Engineer: The target is a DUF309 domain-containing protein from unclassified Nitrospirota, possibly just one domain: MPEEWWDSEWYLYGIDLYNYGYWWECHEVFEGLWHAVGPDSPQGQFLQALIQVAAANLKRLVNASEPASTLSQAALERLQKFSGIYMGVDVAAFTEGVRASFEGSREKPAFIQLVWPETSADL

The starting nanobody, numbered sequentially, is: QVQLQESGGGLVQPGGSLRLSCAASGSSLSNYDAGWYRQAPGKQREPVAISKSGGTLYYAEPVKGRFTISRDNAQNKVYLQMNSLKPEDTAVYYCWLLDLDTIEQSWGQGTQVTVSS

Predicted structure:
């Protein structure tokens, strides 16, 4: 995986898969990256949280509400280790989206809005 | 909460063989992806071989054809047969499990493998 997340075509593809509801495929893509960056690395821990959210969405899709709750809670606990914009994700906003999705009355999946680095040279 | 204990490491000549064993306790291996990672001094821990619960096997490119992962769900053990060992295989080898229900991993304490003449 490239050092910068915006240069990782696989990471960006995984985000697209997640946002379009292809959570099984997203899980496989992020798992590959997770092994490559090392499961104990900060990037690996963050990817693991994304995998847990994707898995929670899948469990909810098949009406497995208790496994979905377990996975979403594990993801929320893991996301607490991060702050600000991490790997392009506004962690506070995404965390709130996950919480609202699994603890709220409306079960809409949390969306990932990437925050791209600003480059004045490209204006 | 799964506990893992590796064994079978040691010192071996280049070209030699070792068989690593990992005993799991606290849960059945049938619900896990299981595998081995290794960490050489000054390097990141890297995957070596993974036995997915569905039967698919993964091997890192440097070990293909030389290492064989297997599991015995009845005895709750995972094995790594390492043949044609090279000095670059020198590392601490860690047993690794991924719980398929929680997507949480568990690590063993590690066993040292040293390949030296």
């Amino acid at each position: 995986m490239p050092e910068e997340w915006w240069d990782s075509e696989w990471y960006l593809y995984g985000i697209d898969l997640y946002n379009y509801g292809y959570w099984w495929e997203c899980h496989e893509v992020f798992e590959g990256l997770w092994h490559a960056v090392g499961p104990d690395s900060p990037q690996g821990q963050f990817l693991q949280a994304l995998i847990q959210v994707a898995a929670a969405n899948l469990k909810r899709l098949v009406n497995a509400s208790e496994p979905a709750s377990t996975l979403s809670q594990a993801a929320l606990e893991r996301l607490q280790k991060f702050s600000g914009i991490y790997m392009g994700v506004d962690v506070a906003a995404f965390t709130e989206g996950v919480r609202a999705s699994f603890e709220g009355s409306r079960e809409k999946p949390a969306f990932i809005q990437l925050v791209w680095p600003e480059t004045s040279a490209d204006l | 909460q799964v506990q893992l204990q590796e064994s079978g490491g040691g010192l071996v000549q280049p070209g030699g063989s070792l068989r690593l064993s990992c005993a799991a306790s606290g849960s059945s291996l049938s619900n896990y992806d299981a595998g081995w990672y290794r960490q050489a001094p000054g390097k990141q821990r890297e995957p070596v071989a993974i036995s997915k619960s569905g039967g698919t096997l993964y091997y890192a490119e440097p070990v293909k054809g030389r290492f064989t992962i297997s599991r015995d769900n009845a005895q709750n053990k995972v094995y790594l047969q390492m043949n044609s060992l090279k000095p670059e295989d020198t590392a601490v080898y860690y047993c690794w499990l991924l719980d398929l229900d929680t997507i949480e991993q568990s690590w063993g304490q590690g066993t040292q493998v040293t390949v030296s003449s």

Analyst: All structures and binding effects here are computed estimates that would need experimental confirmation.

Engineer: The first variant combines binder substitutions Ile50Val, Asp101Gln and Gln105Arg. The old residues respectively rest against target His35, graze Leu71 and lie against Trp34. Does this raise, lower or preserve binding?

Analyst: It lowers predicted binding sharply. No reliable pose emerges, and the three effects can't be separated.

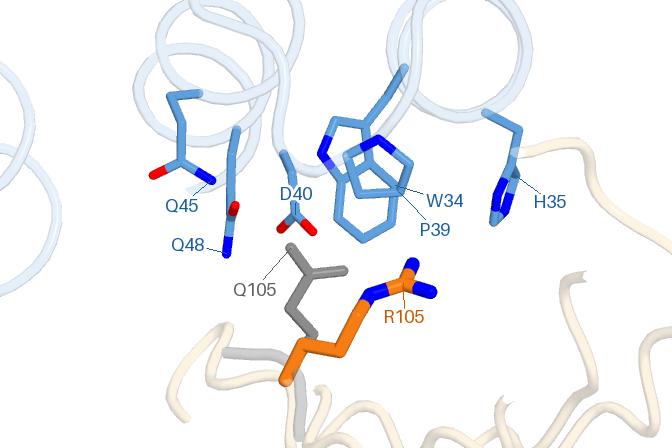
Gln105Arg, overlaid on the earlier pose near target Trp34, Pro39 and Gln48, with the old side chain gray, the new orange and target residues blue. In every panel, a dashed line is a polar contact in that particular model; the text counts only contacts that most of the models share.

Engineer: Ser53, in CDR2, has no lasting target contact. Following Ser53Phe, how does the binder compare?

Analyst: It is predicted to bind comparably. The ring makes no lasting contact either, so we keep the starting sequence as the working design.

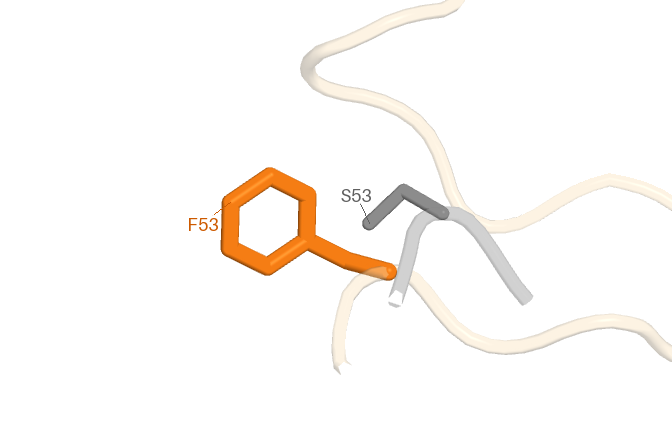
Ser53Phe, with no target residue close enough to draw.

Engineer: In CDR3, Thr102 hydrogen-bonds through its backbone to target Gln52. Would Thr102Asn be expected to raise or lower binding?

Analyst: Neither, most likely. Asparagine keeps that bond, which probably needs no particular side chain. Binder Pro47 also meets target His35, but the substitution isn't kept.

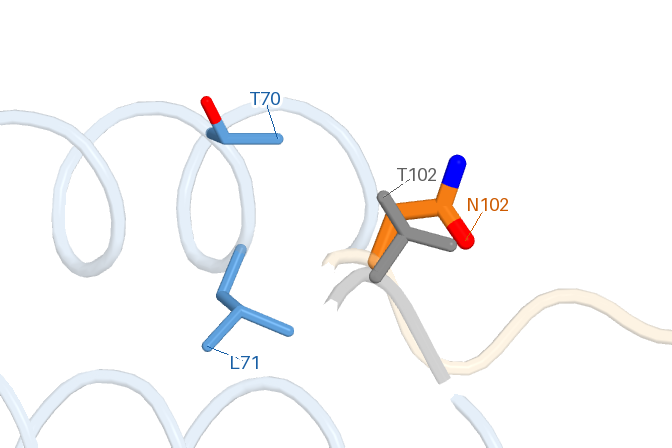
Thr102Asn near target Thr70 and Leu71.

Engineer: Leu98, in CDR3, sits against target Trp34. Would Leu98Ile make a stronger or weaker binder?

Analyst: Much weaker, by prediction, with no dependable pose. Both residues are hydrophobic and equal in size, so exact shape may matter here.

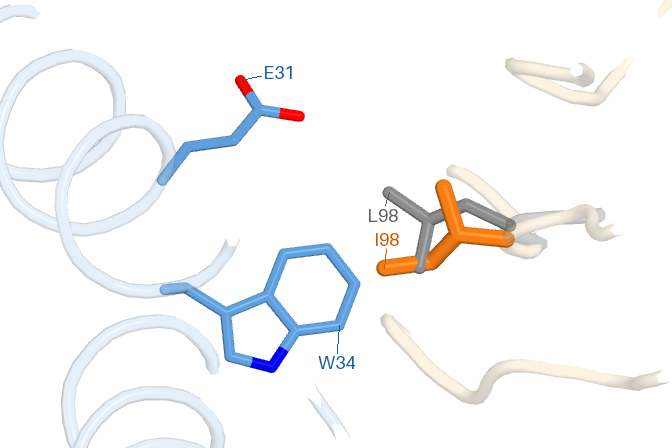
Leu98Ile beside target Glu31 and Trp34.

Engineer: Ile103 nestles against target Ile51, Gln52 and Leu71, its backbone hydrogen-bonding to Gln48 and Gln52. What does Ile103Phe do to binding?

Analyst: It lowers it in the prediction, and the pose becomes uncertain. A rigid ring may be too bulky for this pocket.

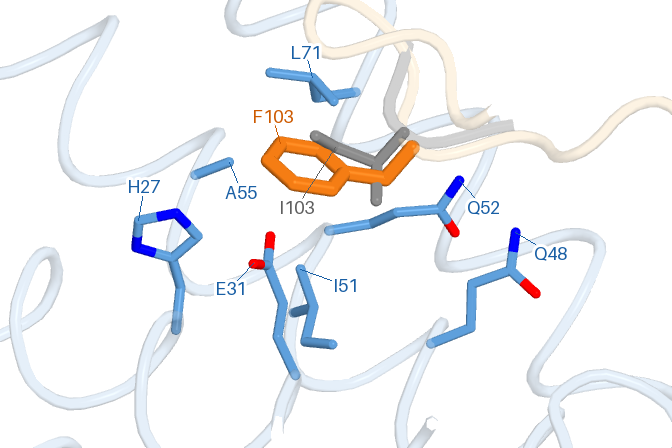
Ile103Phe among target Ile51, Gln52, Ala55 and Leu71.

Engineer: Next come Asp33Ala, Ile50Glu and Glu104Phe together. Asp33 lies near the target's like-charged Glu31, and Ile50 against His35. Glu104 hydrogen-bonds to target Gln52 and forms a salt bridge with Arg78. How does this compare?

Analyst: It is predicted to bind far worse, without a credible pose. Losing the salt bridge could contribute, but no single substitution can be blamed.

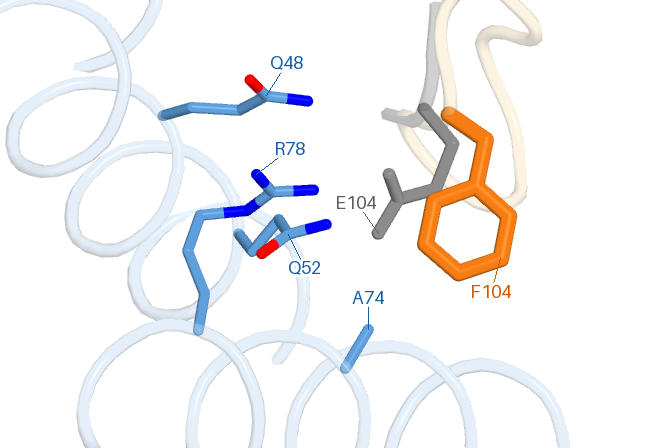
Glu104Phe, overlaid on the earlier pose near target Gln52 and Arg78.

Engineer: Back to Ile103, between target Ile51 and Leu71. Should Ile103Gln raise or lower binding?

Analyst: Lower it greatly, the prediction says, leaving no settled pose. A polar amide probably suits these hydrophobic neighbors poorly. Taken with phenylalanine, this suggests both shape and nonpolar character matter.

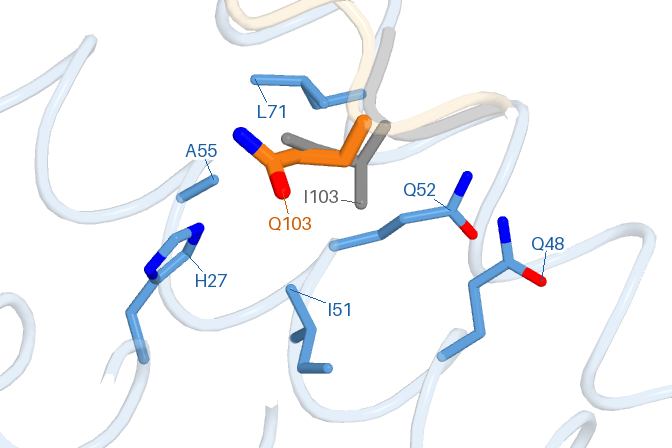
Ile103Gln among target Gln48, Ile51, Gln52 and Leu71.

Engineer: Asp101, in CDR3, only brushes target Leu71. Is the Asp101Met variant stronger or weaker?

Analyst: Weaker, as modelled, and it can't be placed reliably. That faint contact doesn't explain the loss.

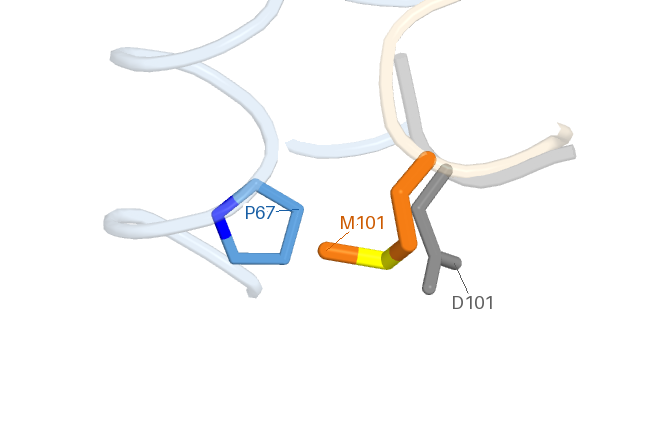
Asp101Met near target Pro67.

Engineer: Glu104 pairs with target Arg78 and hydrogen-bonds to Gln52. Does Glu104Lys raise, lower or preserve binding?

Analyst: It lowers computed binding steeply, with no trustworthy pose. Reversing the charge probably replaces attraction to Arg78 with repulsion.

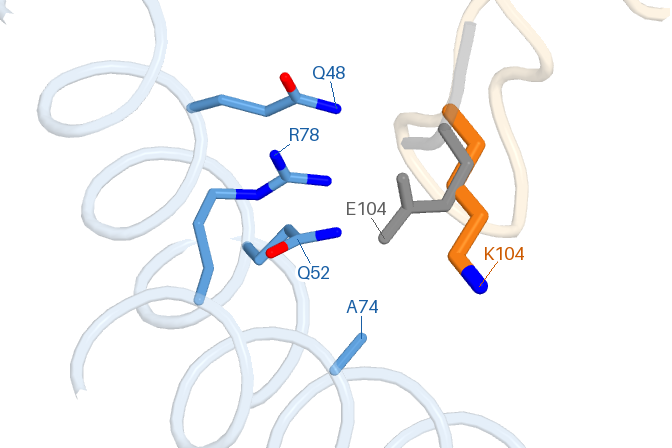
Glu104Lys near target Gln52 and Arg78.

Engineer: Return to Leu98, against target Trp34. After Leu98Tyr, how does the binder compare with the working design?

Analyst: It is expected to bind worse. Tyrosine retains Trp34, meets target Glu31 and hydrogen-bonds to His27, while binder Asp101 gains a salt bridge with target Lys59. The added contacts don't account for the decline, though accommodating the ring may have a cost.

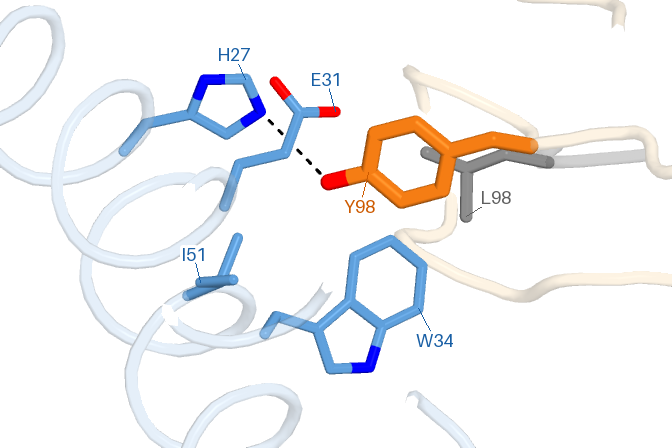
Leu98Tyr among target His27, Glu31 and Trp34.

Engineer: And would Leu98Val, at that same Trp34 contact, raise or lower binding?

Analyst: Neither; predicted binding stays about level. Valine still reaches Trp34. Binder Gln105 leaves that ring, hydrogen-bonds to target Gln48 and joins binder Trp96 against target Pro39. Valine branches like isoleucine, so branching alone can't explain isoleucine's result. The working design keeps leucine.

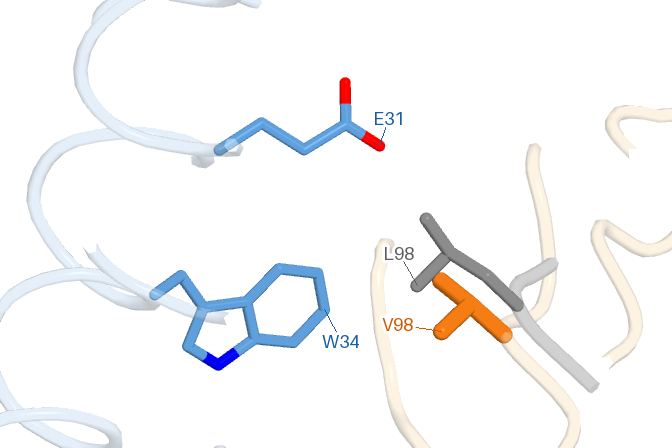
Leu98Val beside target Glu31 and Trp34.

Engineer: Now Thr56Arg, Tyr58Ile and Gln105Asn. The first two, in CDR2, replace residues with no persistent target contact, while Gln105 lies against target Trp34. Stronger or weaker?

Analyst: Stronger, by prediction, and this becomes the working design. Arg56 forms a salt bridge with target Glu28, Ile58 makes no lasting contact, and Asn105 stays against Trp34. The new charge pair is a plausible cause, but no variant isolates it.

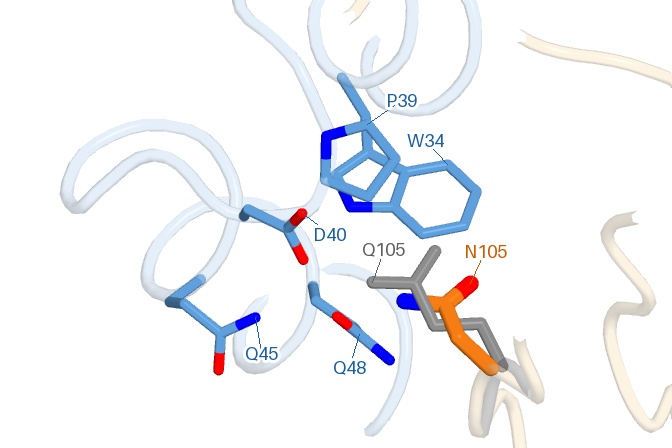
Gln105Asn near target Trp34, Pro39 and Gln48.

Engineer: On that design, take Lys52Arg, Asp101Ile and Glu104Asp. Lys52 forms a salt bridge with target Glu31, Asp101 grazes Leu71, and Glu104 engages Gln52 and Arg78. What happens to binding?

Analyst: Predicted binding falls drastically, and no convincing pose remains. Positions 52 and 104 keep their charges, so side-chain reach may matter, but losing Asp101 could also be responsible.

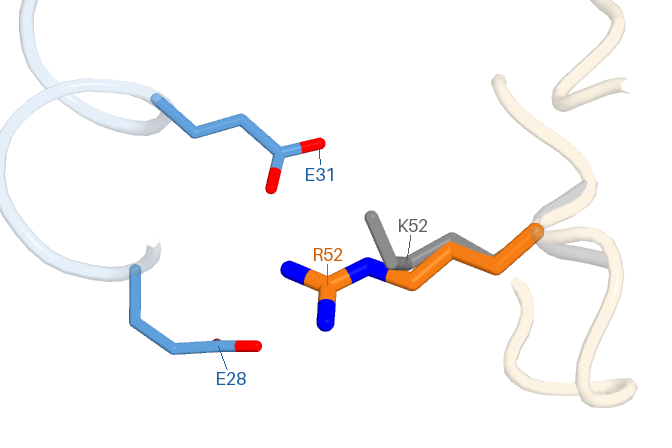
Lys52Arg, overlaid on the earlier pose near target Glu28 and Glu31.

Engineer: Consider Asp101Glu, Glu104Leu and Asn105Pro. The old residues respectively skim target Leu71, bond with Gln52 and Arg78, and rest on Trp34. How does this variant compare?

Analyst: It binds far worse in the prediction. Glu101 pairs with target Lys59 and Pro105 keeps Trp34, but Leu104 only grazes Gln48, Gln52 and Arg78. Binder Leu98 loses target Trp34, and Ile103 loses its backbone bond to Gln52. Together the substitutions may unseat CDR3, outweighing the new salt bridge.

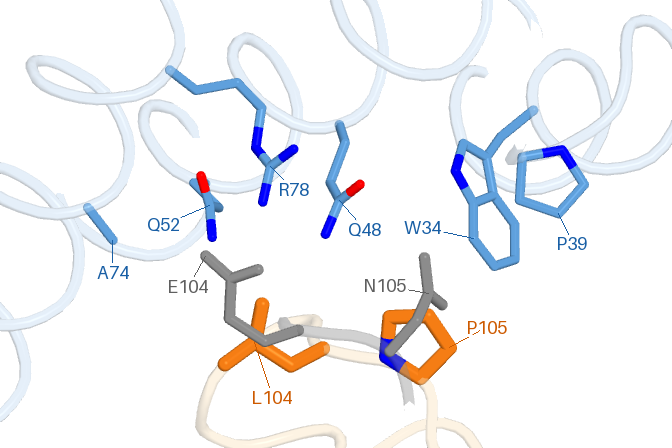
Glu104Leu and Asn105Pro near target Trp34, Gln48, Gln52 and Arg78.

Engineer: Thr102 has its backbone bond to target Gln52. Would Thr102Ser raise or lower binding?

Analyst: Neither is expected. The bond survives, as with asparagine, again suggesting that the backbone does the work. Threonine stays.

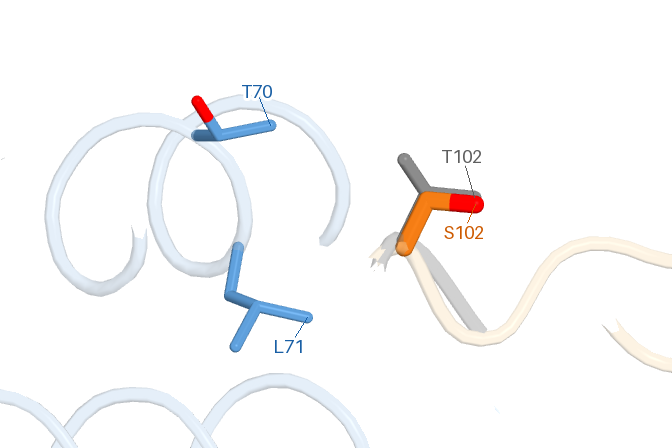
Thr102Ser near target Thr70 and Leu71.

Engineer: Ile50, in CDR2, rests against target His35. Would you call the Ile50Thr variant stronger or weaker?

Analyst: Stronger, as computed, so it becomes the working design. Threonine only brushes His35, while binder Asn105 gains a hydrogen bond to target Gln48. The smaller residue may let the binder settle differently, though the valine and glutamate combinations can't test that idea.

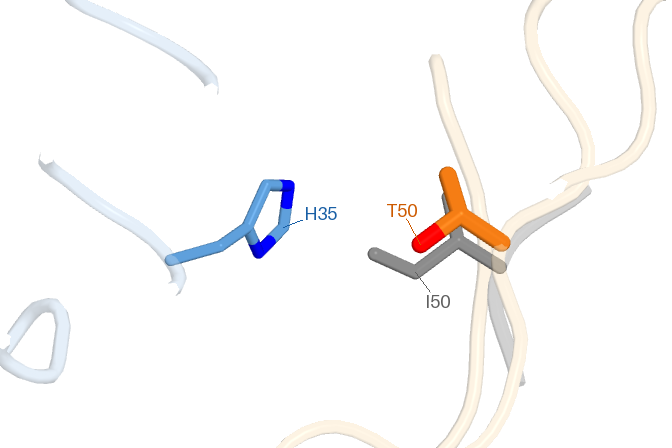
Ile50Thr beside target His35.

Engineer: Ser53 still has no lasting target contact. On this working design, does Ser53Phe raise, lower or preserve binding?

Analyst: It raises predicted binding and is kept. Phe53 itself has no lasting contact, but binder Leu98 now also lies against target Glu31. The effect seems indirect and dependent on the surrounding sequence, since it was neutral earlier. The contacts don't reveal how it works.

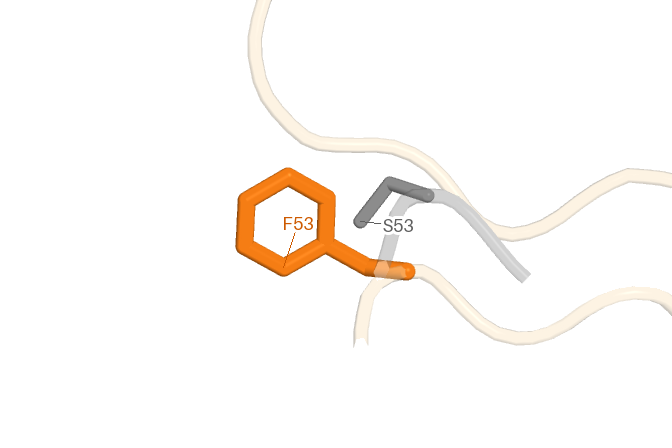
Ser53Phe, with no target residue within drawing range.

Engineer: Which design is best overall?

Analyst: That last one, carrying Ile50Thr, Ser53Phe, Thr56Arg, Tyr58Ile and Gln105Asn. It has a confidently modelled interface and is predicted to bind far better than the start: QVQLQESGGGLVQPGGSLRLSCAASGSSLSNYDAGWYRQAPGKQREPVATSKFGGRLIYAEPVKGRFTISRDNAQNKVYLQMNSLKPEDTAVYYCWLLDLDTIENSWGQGTQVTVSS

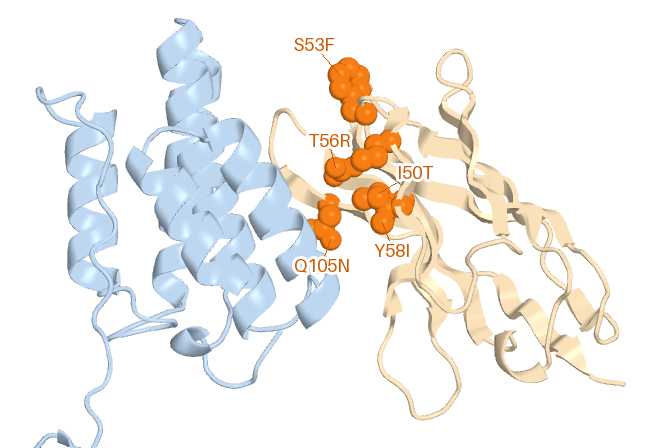
The final complex, with the target pale blue, the binder pale orange and changed side chains as orange spheres.

Engineer: What does this target want from a binder?

Analyst: The predictions favor a closely fitted CDR3. Binder position 103 suits isoleucine, set among target Ile51, Gln52, Ala55 and Leu71, with backbone bonds to Gln48 and Gln52. Position 98 suits leucine or valine against target Trp34. Position 102 tolerates the small polar residues tried, and Asn105 meets target Trp34 and Gln48.

They also favor complementary charges. In the final model, binder Glu104 pairs with target Arg78, Asp101 with Lys59, Lys52 with Glu28 and Glu31, and Arg56 with Glu28. Binder Tyr37, Trp96 and Trp107, never varied, cover target His35 and Pro39 with aromatic rings. Threonine is preferred over isoleucine at binder position 50, and phenylalanine at 53 helps only in the later background.

The predictions argue against phenylalanine or glutamine at 103, isoleucine or tyrosine at 98, methionine at 101 and a reversed charge at 104. Every variant that replaces Glu104 fares far worse in the models, and extra contacts alone don't ensure better predicted binding.